Interviewer: One loop glutamate on the target has several binder residues gathered around it. The target is the putative ubiquitin thioesterase otu1 from Schizosaccharomyces pombe, and the binder is a nanobody.

The target sequence is: MSSLRLRLKYENQSAVETVEANATVGSFLDLVAAKFSLPRNSIALKFGFPPQDIPLVNSDVPLSTLVSSGQQILVLKNAATSFSTNEPAKPPIPNAATKPTFPPQTEISNPPAVSHQSKNTSQDPPYVSTPIGDIALRVMPDDNSCLFRALSKPLGFSPYELREIVANQVLSNPDIYSTAILGKPSIEYASWIRKETSWGGYIELSILSSHFGVEICSVDVKTGRVDSYNPQPATGQRTYIVYSGIHYDLAALAAVLWDTDVDVVLFDASDVTITPYVQQLASLLKNMHYYTDTASFSIRCTICGTGLVGEKDATAHALATGHTQFGEY

The starting nanobody is: DVQLVESGGGLVQPGGSLRLSCAASGFTFSSYDVGWFRQAPGKEREFIGAISHAGVNTYYADSVKGRFTISRDNSKNTLYLQMNSLRPEDTAVYYCAKDRRVSYEWRSPEAYDYWGQGTLVTVSS

A model of the two together, with the target as the first chain:
Amino acid sequence: MSSLRLRLKYENQSAVETVEANATVGSFLDLVAAKFSLPRNSIALKFGFPPQDIPLVNSDVPLSTLVSSGQQILVLKNAATSFSTNEPAKPPIPNAATKPTFPPQTEISNPPAVSHQSKNTSQDPPYVSTPIGDIALRVMPDDNSCLFRALSKPLGFSPYELREIVANQVLSNPDIYSTAILGKPSIEYASWIRKETSWGGYIELSILSSHFGVEICSVDVKTGRVDSYNPQPATGQRTYIVYSGIHYDLAALAAVLWDTDVDVVLFDASDVTITPYVQQLASLLKNMHYYTDTASFSIRCTICGTGLVGEKDATAHALATGHTQFGEY
Amino acid sequence: DVQLVESGGGLVQPGGSLRLSCAASGFTFSSYDVGWFRQAPGKEREFIGAISHAGVNTYYADSVKGRFTISRDNSKNTLYLQMNSLRPEDTAVYYCAKDRRVSYEWRSPEAYDYWGQGTLVTVSS
Repeated sequence: MSSLRLRLKYENQSAVETVEANATVGSFLDLVAAKFSLPRNSIALKFGFPPQDIPLVNSDVPLSTLVSSGQQILVLKNAATSFSTNEPAKPPIPNAATKPTFPPQTEISNPPAVSHQSKNTSQDPPYVSTPIGDIALRVMPDDNSCLFRALSKPLGFSPYELREIVANQVLSNPDIYSTAILGKPSIEYASWIRKETSWGGYIELSILSSHFGVEICSVDVKTGRVDSYNPQPATGQRTYIVYSGIHYDLAALAAVLWDTDVDVVLFDASDVTITPYVQQLASLLKNMHYYTDTASFSIRCTICGTGLVGEKDATAHALATGHTQFGEY
Repeated sequence: DVQLVESGGGLVQPGGSLRLSCAASGFTFSSYDVGWFRQAPGKEREFIGAISHAGVNTYYADSVKGRFTISRDNSKNTLYLQMNSLRPEDTAVYYCAKDRRVSYEWRSPEAYDYWGQGTLVTVSS
């Protein structure tokens, strides 16, 4: 039967757990209690954005009716009865140096400039033709700001301004963006994310989605997986970014392939047809090997979270970024 | 009120060096990427390079890599272009440009909303 793959976060600990699709809230709570050695009755569970309580009183409810595969579950000890319906809350943010599925990696080299060959033109971006037009990849400069550059047009702010928005949200909500979530104090995290050398990841995606009310869908080139950052409240708009393991680019509906000024980069969130089109683009990119295999990483930069394979990669990373602190993956 | 003013152009021999400056005013210089373009007579404007808002990242056209260096001084609101090993084909009017707030196509002139008046560089023996 199908299964749910969930990332559990408890203080500075995280784990990926796979549970059966028919697992109940009660059976999941037992698993979490055992995993983190916590008294079952001291546990509160939250999910999604903004963080919402998983109701624990109806332990027979299938977990799959409440959460989706790939979501992060925030585990809290002694968080008894502090729920409020419809209370606005900041998203739970894990350590920015760590991604739930793939470690972030700082990559200085540009992805290969492999031309899409459908019209025998060497300058066209990769694209797929769809009934609504061409869904094209808009490639960001190969630097540590690629996430912010990809989101610049959809969200209407420069990469600098987007970093400032993230930093200010972290500073304004230290009870949500705690050291347990960020992996460092909120003040240090805010200073860190303001730097151009700092690689953005899912914490930044969650914050920006929430701040602007725009759903952000990250489509992984290697796996085709879609990670959705769902704001509450939502404007009803959605944008798509393409994740290649170490780099973010933007998916756009290109009315004119060579003229990015007329791109459509915001879509109606209720339009179910767009995601499959972006997944088709991801499949094209996979066939072009437009990705980095992160599963082989043995070390990571503890400053930016970039996954690295060995001493040569660590040396190159240090030369490119100035980061010299590394830990086990 | 956005203004960009280039200076430092002139006549130089092949193999020589020249340093261009671009003084910026009317916007928060340190918040924007900025770039250099050139236009030879009868040709379209050509991307030379760009530098990120804090100066950490630089980008160059293949025709100038290894010969040209872009830098900026945010305390002086000034963008620089150091040109070494100059060739006759580098003869052009050189423009500095301010990136649009929300553009992601940095190699194209359309990514820039304000331009300087240009400074002429002539490379001739």

How do they meet?

Designer: All structures and binding effects here are predicted, with no binder made or tested. Numbering is sequential along each chain. That glutamate is target E196, surrounded by the binder's CDR2 loop. CDR1 touches target Y160 and forms a salt bridge from D33 to target R149, while CDR3 covers a patch including target M140, F157 and L250.

Interviewer: What does R101G do in CDR3? The arginine lies against target F157, forms a salt bridge with E161 and shares a backbone hydrogen bond with S158.

Designer: The mutant ranks higher and becomes the working design. Glycine only grazes the target, while binder Y59 gains packing against target D143. Less bulk or a freer backbone may help the loop settle enough to offset the lost bonds.

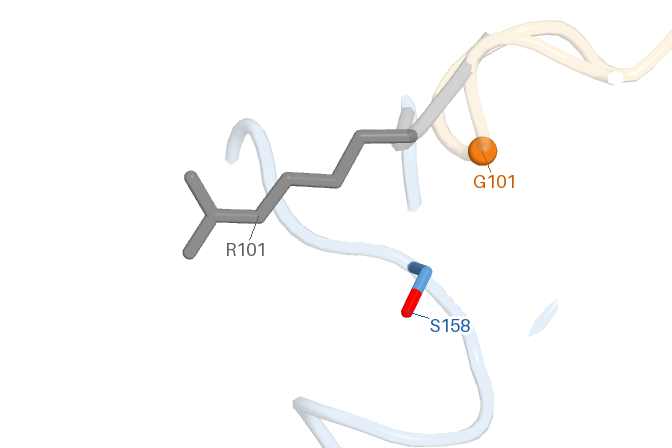
R101G near target S158, with the old side chain gray, the new residue orange and the target blue. Dashes in these pictures mark polar contacts in a single prediction; the description keeps to bonds found in a majority of the models.

Interviewer: In CDR1, S31 rests against target Y160. What about S31Y?

Designer: It is predicted to be harmless but no improvement, so serine stays. Tyrosine also touches Y160, and the binder shifts, trading contacts elsewhere. A larger side chain alone seems insufficient.

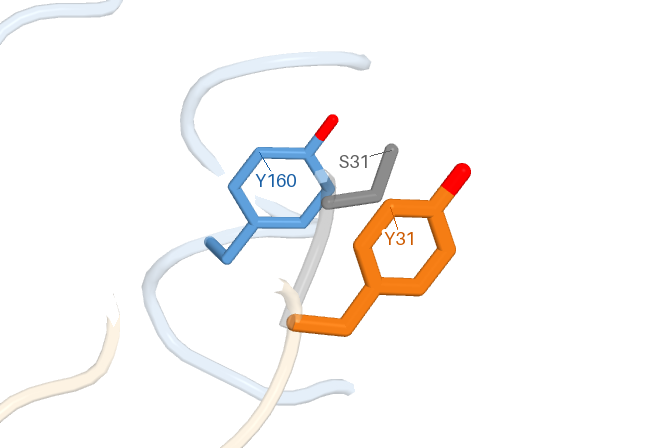
S31Y beside target Y160.

Interviewer: And S31H, at that same contact with Y160?

Designer: This mutation is predicted to boost binding and is carried forward. In an adjusted pose, histidine both touches target Y160 and hydrogen-bonds to it. That bond, which neither serine nor tyrosine makes, probably explains the gain.

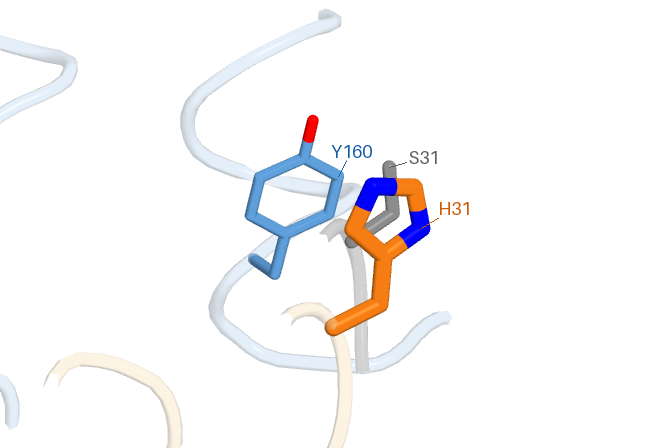
S31H beside target Y160.

Interviewer: N57 in CDR2 touches target D143. How does N57K fare?

Designer: It ranks lower. Lysine keeps that contact and bonds to the backbone of target D142, but the binder moves, and its H53 loses a backbone hydrogen bond to target E196. A flexible, positive side chain may fit poorly despite the acidic neighbors.

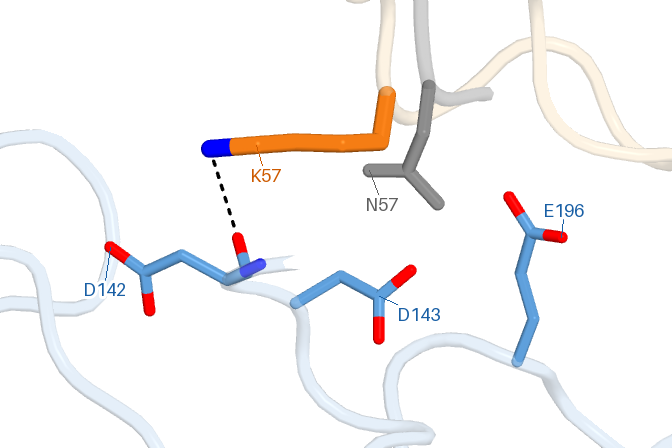
N57K with target D142, D143 and E196.

Interviewer: Binder A54 sits against target E196 and bonds to it through its backbone. What happens with A54N?

Designer: The mutation is predicted to be severely damaging. No reliable pose emerges, so there are no new contacts to interpret. Possibly this turn lacks room for asparagine.

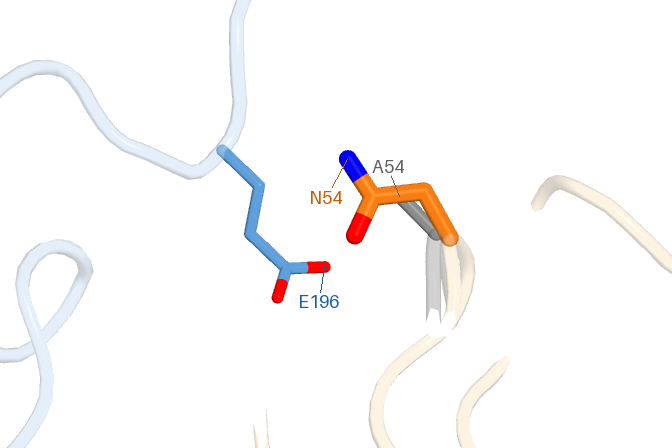
A54N near target E196.

Interviewer: What if N57R replaces the asparagine touching target D143?

Designer: That is predicted to diminish binding. Like lysine, arginine touches D143 and bonds to the target's D142 backbone in a shifted pose. Their agreement suggests that long, positive side chains suit this position poorly.

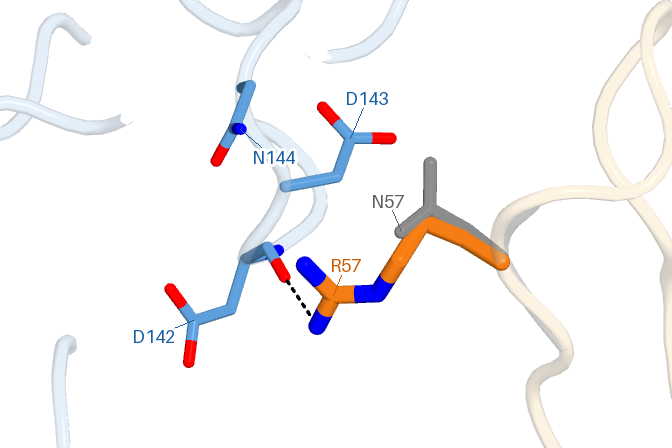
N57R with target D142, D143 and N144.

Interviewer: And N57Y, again starting from the D143 contact?

Designer: It is predicted to be helpful and joins the working design. The ring spans target D143 and E196, and binder G55 gains a backbone bond to E196. Broader packing is the likely benefit. Binder H53 loses its backbone bond here too, so that loss alone cannot explain the lysine and arginine results.

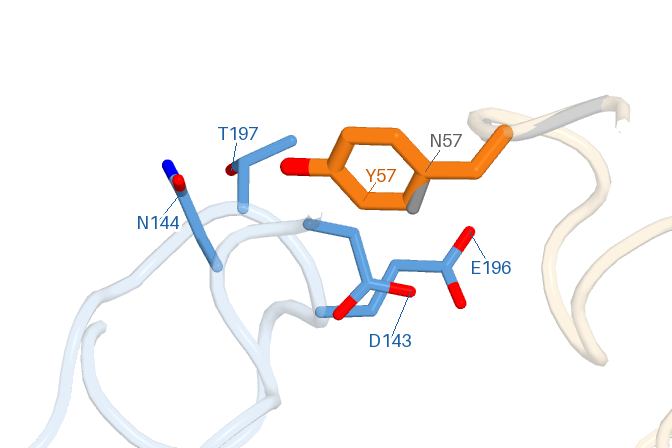
N57Y among target D143, N144, E196 and T197.

Interviewer: How about V56Q with E110K? Binder V56 touches target E196 and T197, with a backbone bond to E196, and E110 in CDR3 brushes target D261.

Designer: The pair ranks about level and is not kept. Glutamine preserves valine's contacts, and lysine forms a salt bridge with target D259 as the pose shifts. The contacts don't explain why this brings no gain.

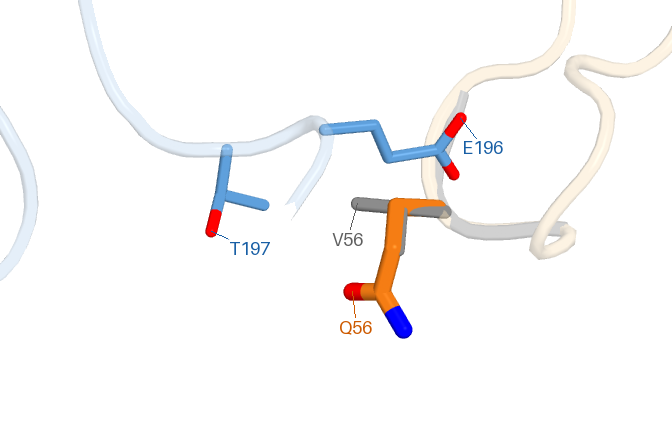
V56Q beside target E196 and T197.

Interviewer: V56K changes that same valine by E196 and T197, together with R107T in CDR3, where the arginine has no lasting target contact. What follows?

Designer: Together they are predicted to be harmful. Lysine retains valine's contacts and threonine meets target S109, but binder Y59 comes away from target P141 and D143. That displacement may be the cost, though neither mutation can be singled out.

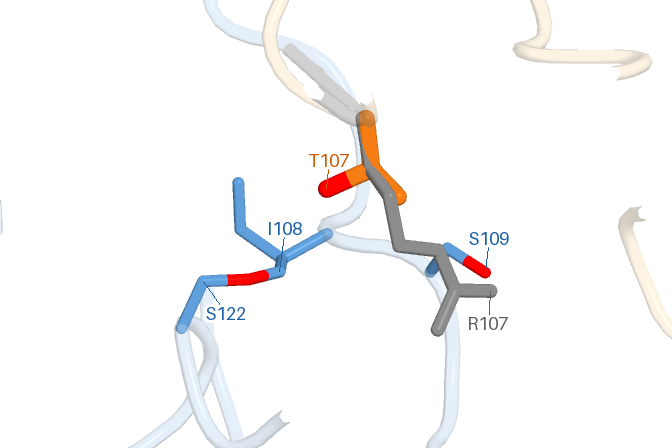
R107T with target I108, S109 and S122.

Interviewer: Binder Y104 nestles among target R138, M140, K153, L250 and T260 and hydrogen-bonds to D263. What of Y104D, paired with E110R at the glancing contact with target D261?

Designer: This mutant ranks lower. Arginine forms salt bridges with target D259 and D261, but aspartate keeps only the M140 and L250 packing and puts negative charge near D263. Lost ring contacts and repulsion probably outweigh the new bridges.

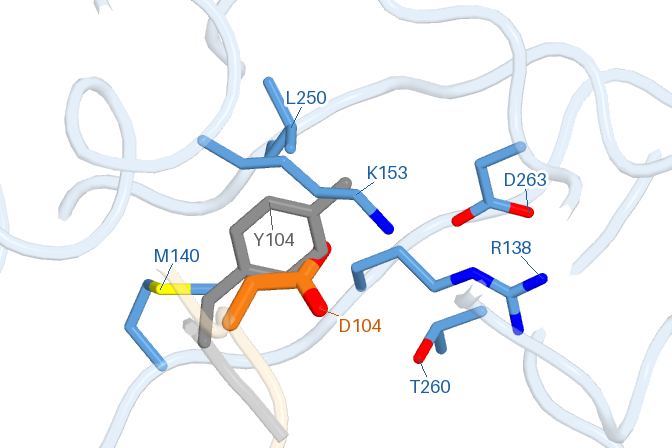
Y104D among target R138, M140, K153, L250, T260 and D263.

Interviewer: Suppose E110R, beside target D261, comes instead with A54G, at the alanine against target E196?

Designer: The pair ranks slightly higher, and both are kept. Glycine gives up side-chain packing but retains the backbone bond to E196, while arginine bridges to target D259 and D261. Positive charge plausibly suits that acidic loop, although the two contributions aren't separated.

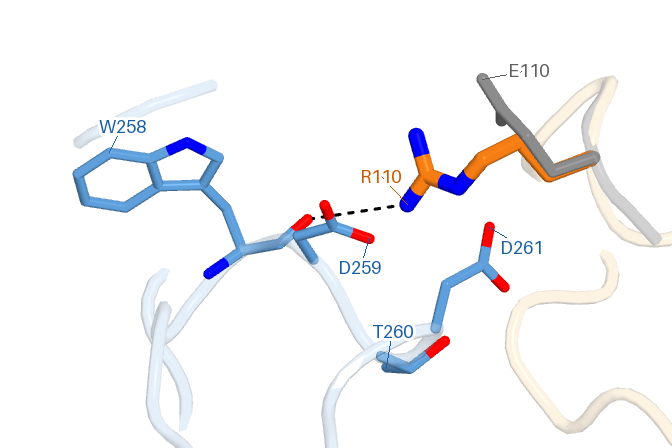
E110R with target W258, D259, T260 and D261.

Interviewer: Binder Y59 lies against target P141 and hydrogen-bonds to D143. What happens with Y59V plus R110H, which replaces the arginine bridging to target D259 and D261?

Designer: The combination is predicted to diminish binding sharply. The pose changes, with valine touching target S68 instead and histidine only skimming D261. Giving up both the aromatic contact and the salt bridges probably loosens two separate parts of the interface.

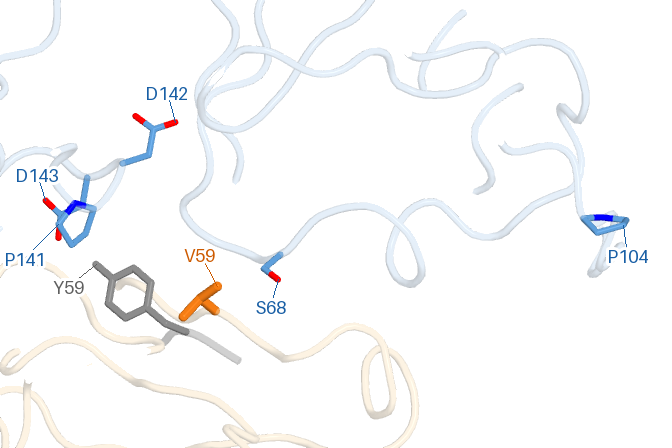
Y59V with target S68, P104, P141, D142 and D143.

Interviewer: What about Y57Q with W106I? Binder Y57 now touches target D143, N144 and E196, bonding to N144, while W106 in CDR3 leans on target P141.

Designer: They are predicted to be damaging. Glutamine keeps only the D143 contact, and isoleucine still reaches P141 in a shifted pose. The smaller side chains probably cover this surface less well than the rings.

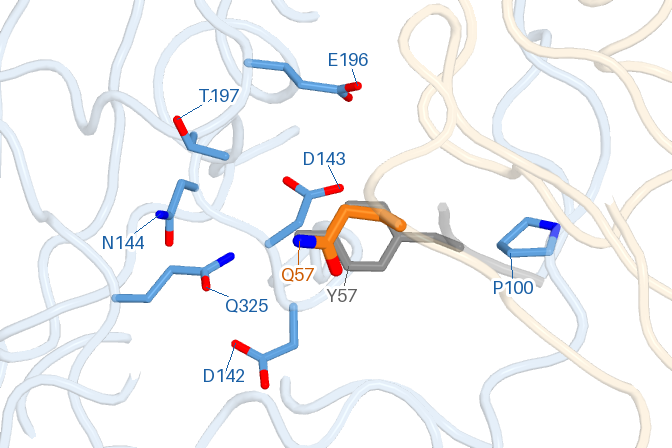
Y57Q with target residues including D143, N144 and E196.

Interviewer: Take H53F, Y57N and E105Y together. Binder H53 hydrogen-bonds to target E196, Y57 spans target D143, N144 and E196, and E105 touches target T260.

Designer: That mutant ranks lower. Phenylalanine touches target Y160 and E196 without a hydrogen bond, asparagine bonds to E196 but loses N144, and the new tyrosine bonds to target R138. Binder G55 and V56 lose their backbone bonds to E196, which may outweigh the additions.

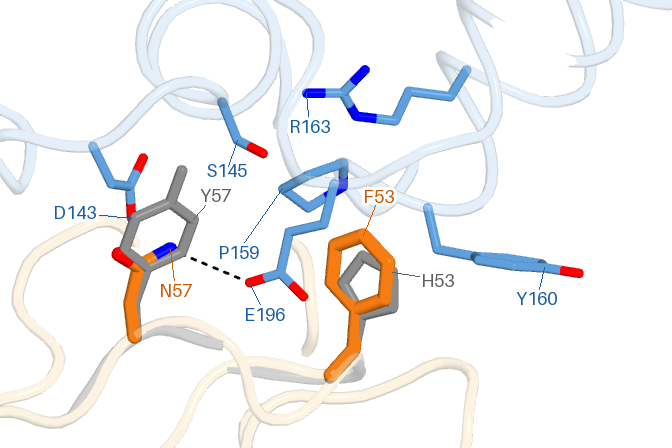
Y57N and H53F with target residues including D143, Y160, R163 and E196.

Interviewer: And H53Y, V56S and V102T? Binder H53 and V56 both bond to target E196, while V102 in CDR3 rests on target G156 and F157.

Designer: The set is predicted to be advantageous and becomes the working design. Tyrosine lies against target Y160 and E196 and hydrogen-bonds to R163. Serine adds a side-chain bond to E196 alongside its backbone bond, and threonine keeps valine's contacts. The new hydroxyl bonds may account for the gain, but the credit belongs to the group.

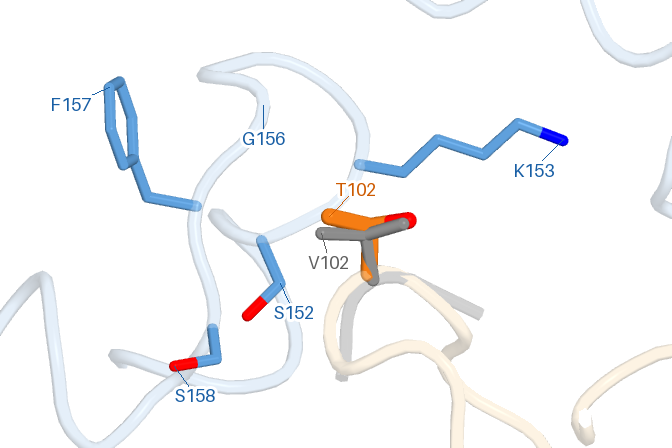
V102T with target S152, K153, G156, F157 and S158.

Interviewer: Binder E105 now has no stable partner on the target. What does E105W do?

Designer: It is predicted to be harmful. Tryptophan reaches target P111 and the framework picks up contacts, while binder Y57 loses packing against target N144. These peripheral contacts may come at the main site's expense.

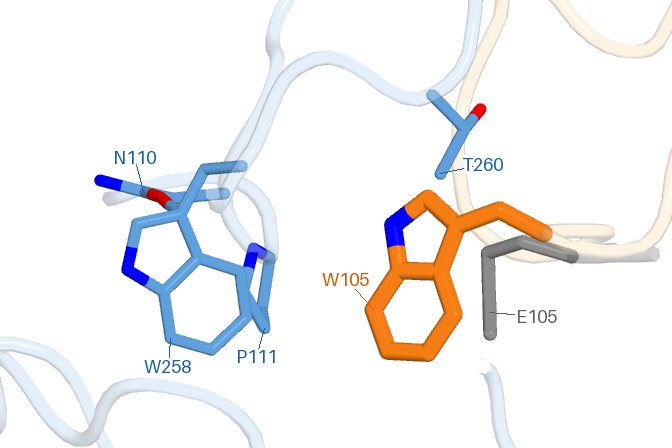
E105W with target N110, P111, W258 and T260.

Interviewer: How do G55K, Y59K and Y104L fare? Binder G55 bonds to target E196 through its backbone, Y59 touches target P141 and D143, and Y104 fills the patch around target M140.

Designer: They rank far lower. K55 keeps the backbone bond, but K59 finds no lasting contact. Leucine retains much of the packing yet loses target K153 and the hydrogen bond to D263. Removing both tyrosines is a plausible cause, though no mutation is isolated.

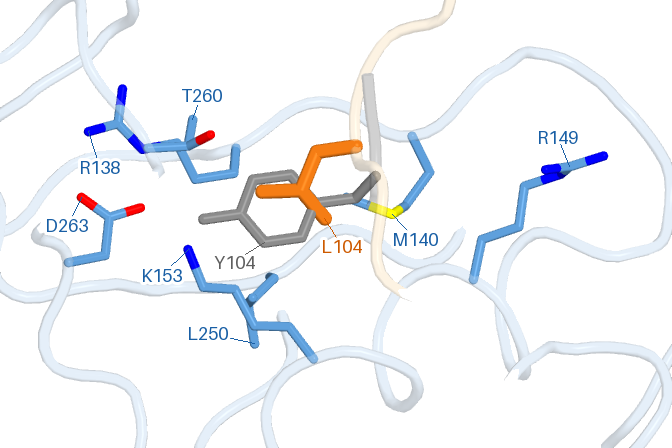
Y104L with target residues including M140, K153, L250 and D263.

Interviewer: What about Y59D, G101L and W106K? Binder Y59 and W106 both touch target P141, Y59 also meets D143, and G101 grazes the stretch around target S158.

Designer: This combination is predicted to diminish binding. Leucine settles against target F157 and S158, but binder T102 loses its packing and aspartate has no steady partner. Lysine still touches P141, close to the positive target R149. Repulsion and lost packing probably both contribute.

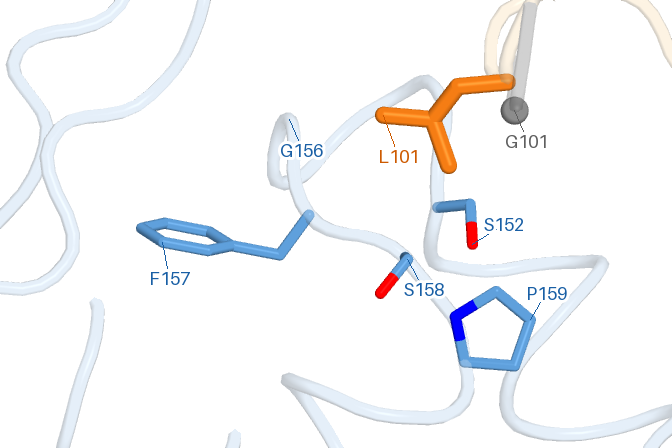
G101L with target S152, G156, F157, S158 and P159.

Interviewer: Which design ranks highest overall?

Designer: The one carrying S31H, H53Y, A54G, V56S, N57Y, R101G, V102T and E110R. It ranks far above the start, and its interface is predicted with confidence.

Its sequence is: DVQLVESGGGLVQPGGSLRLSCAASGFTFSHYDVGWFRQAPGKEREFIGAISYGGSYTYYADSVKGRFTISRDNSKNTLYLQMNSLRPEDTAVYYCAKDRGTSYEWRSPRAYDYWGQGTLVTVSS

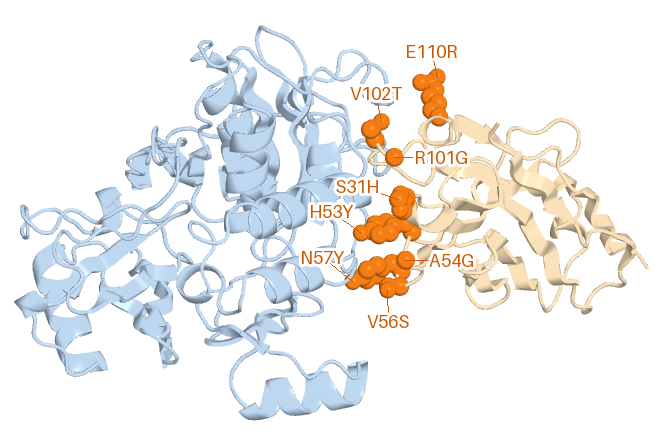
The whole final complex, with the target pale blue, the binder pale orange and side chains that differ from the start as orange spheres.

Interviewer: What does this target want from a binder?

Designer: The predictions favor a CDR2 that wraps target E196 in hydrogen bonds, using small residues: S52, G54, G55 and S56. Around them, binder tyrosines 53, 57 and 59 reach target R163, N144 and P141 respectively. In CDR1, they favor a hydrogen-bonding histidine at 31 against target Y160. Binder D33 keeps its salt bridge with target R149, though it is never varied.

In CDR3, the preferred arrangement has glycine at 101, tyrosine at 104 for packing and a bond to target D263, tryptophan at 106 against target P141, and arginine at 110 beside target D259 and D261. Only the choices at 31, 57 and 101 rest on gains from single mutations, so the others are less certain.

The predictions argue against asparagine at binder position 54, long positive side chains at 57, tryptophan at 105, and combinations that remove the rings at 59, 104 or 106. They give little reason to seek contacts outside this site, since mutants that gain them rank no higher.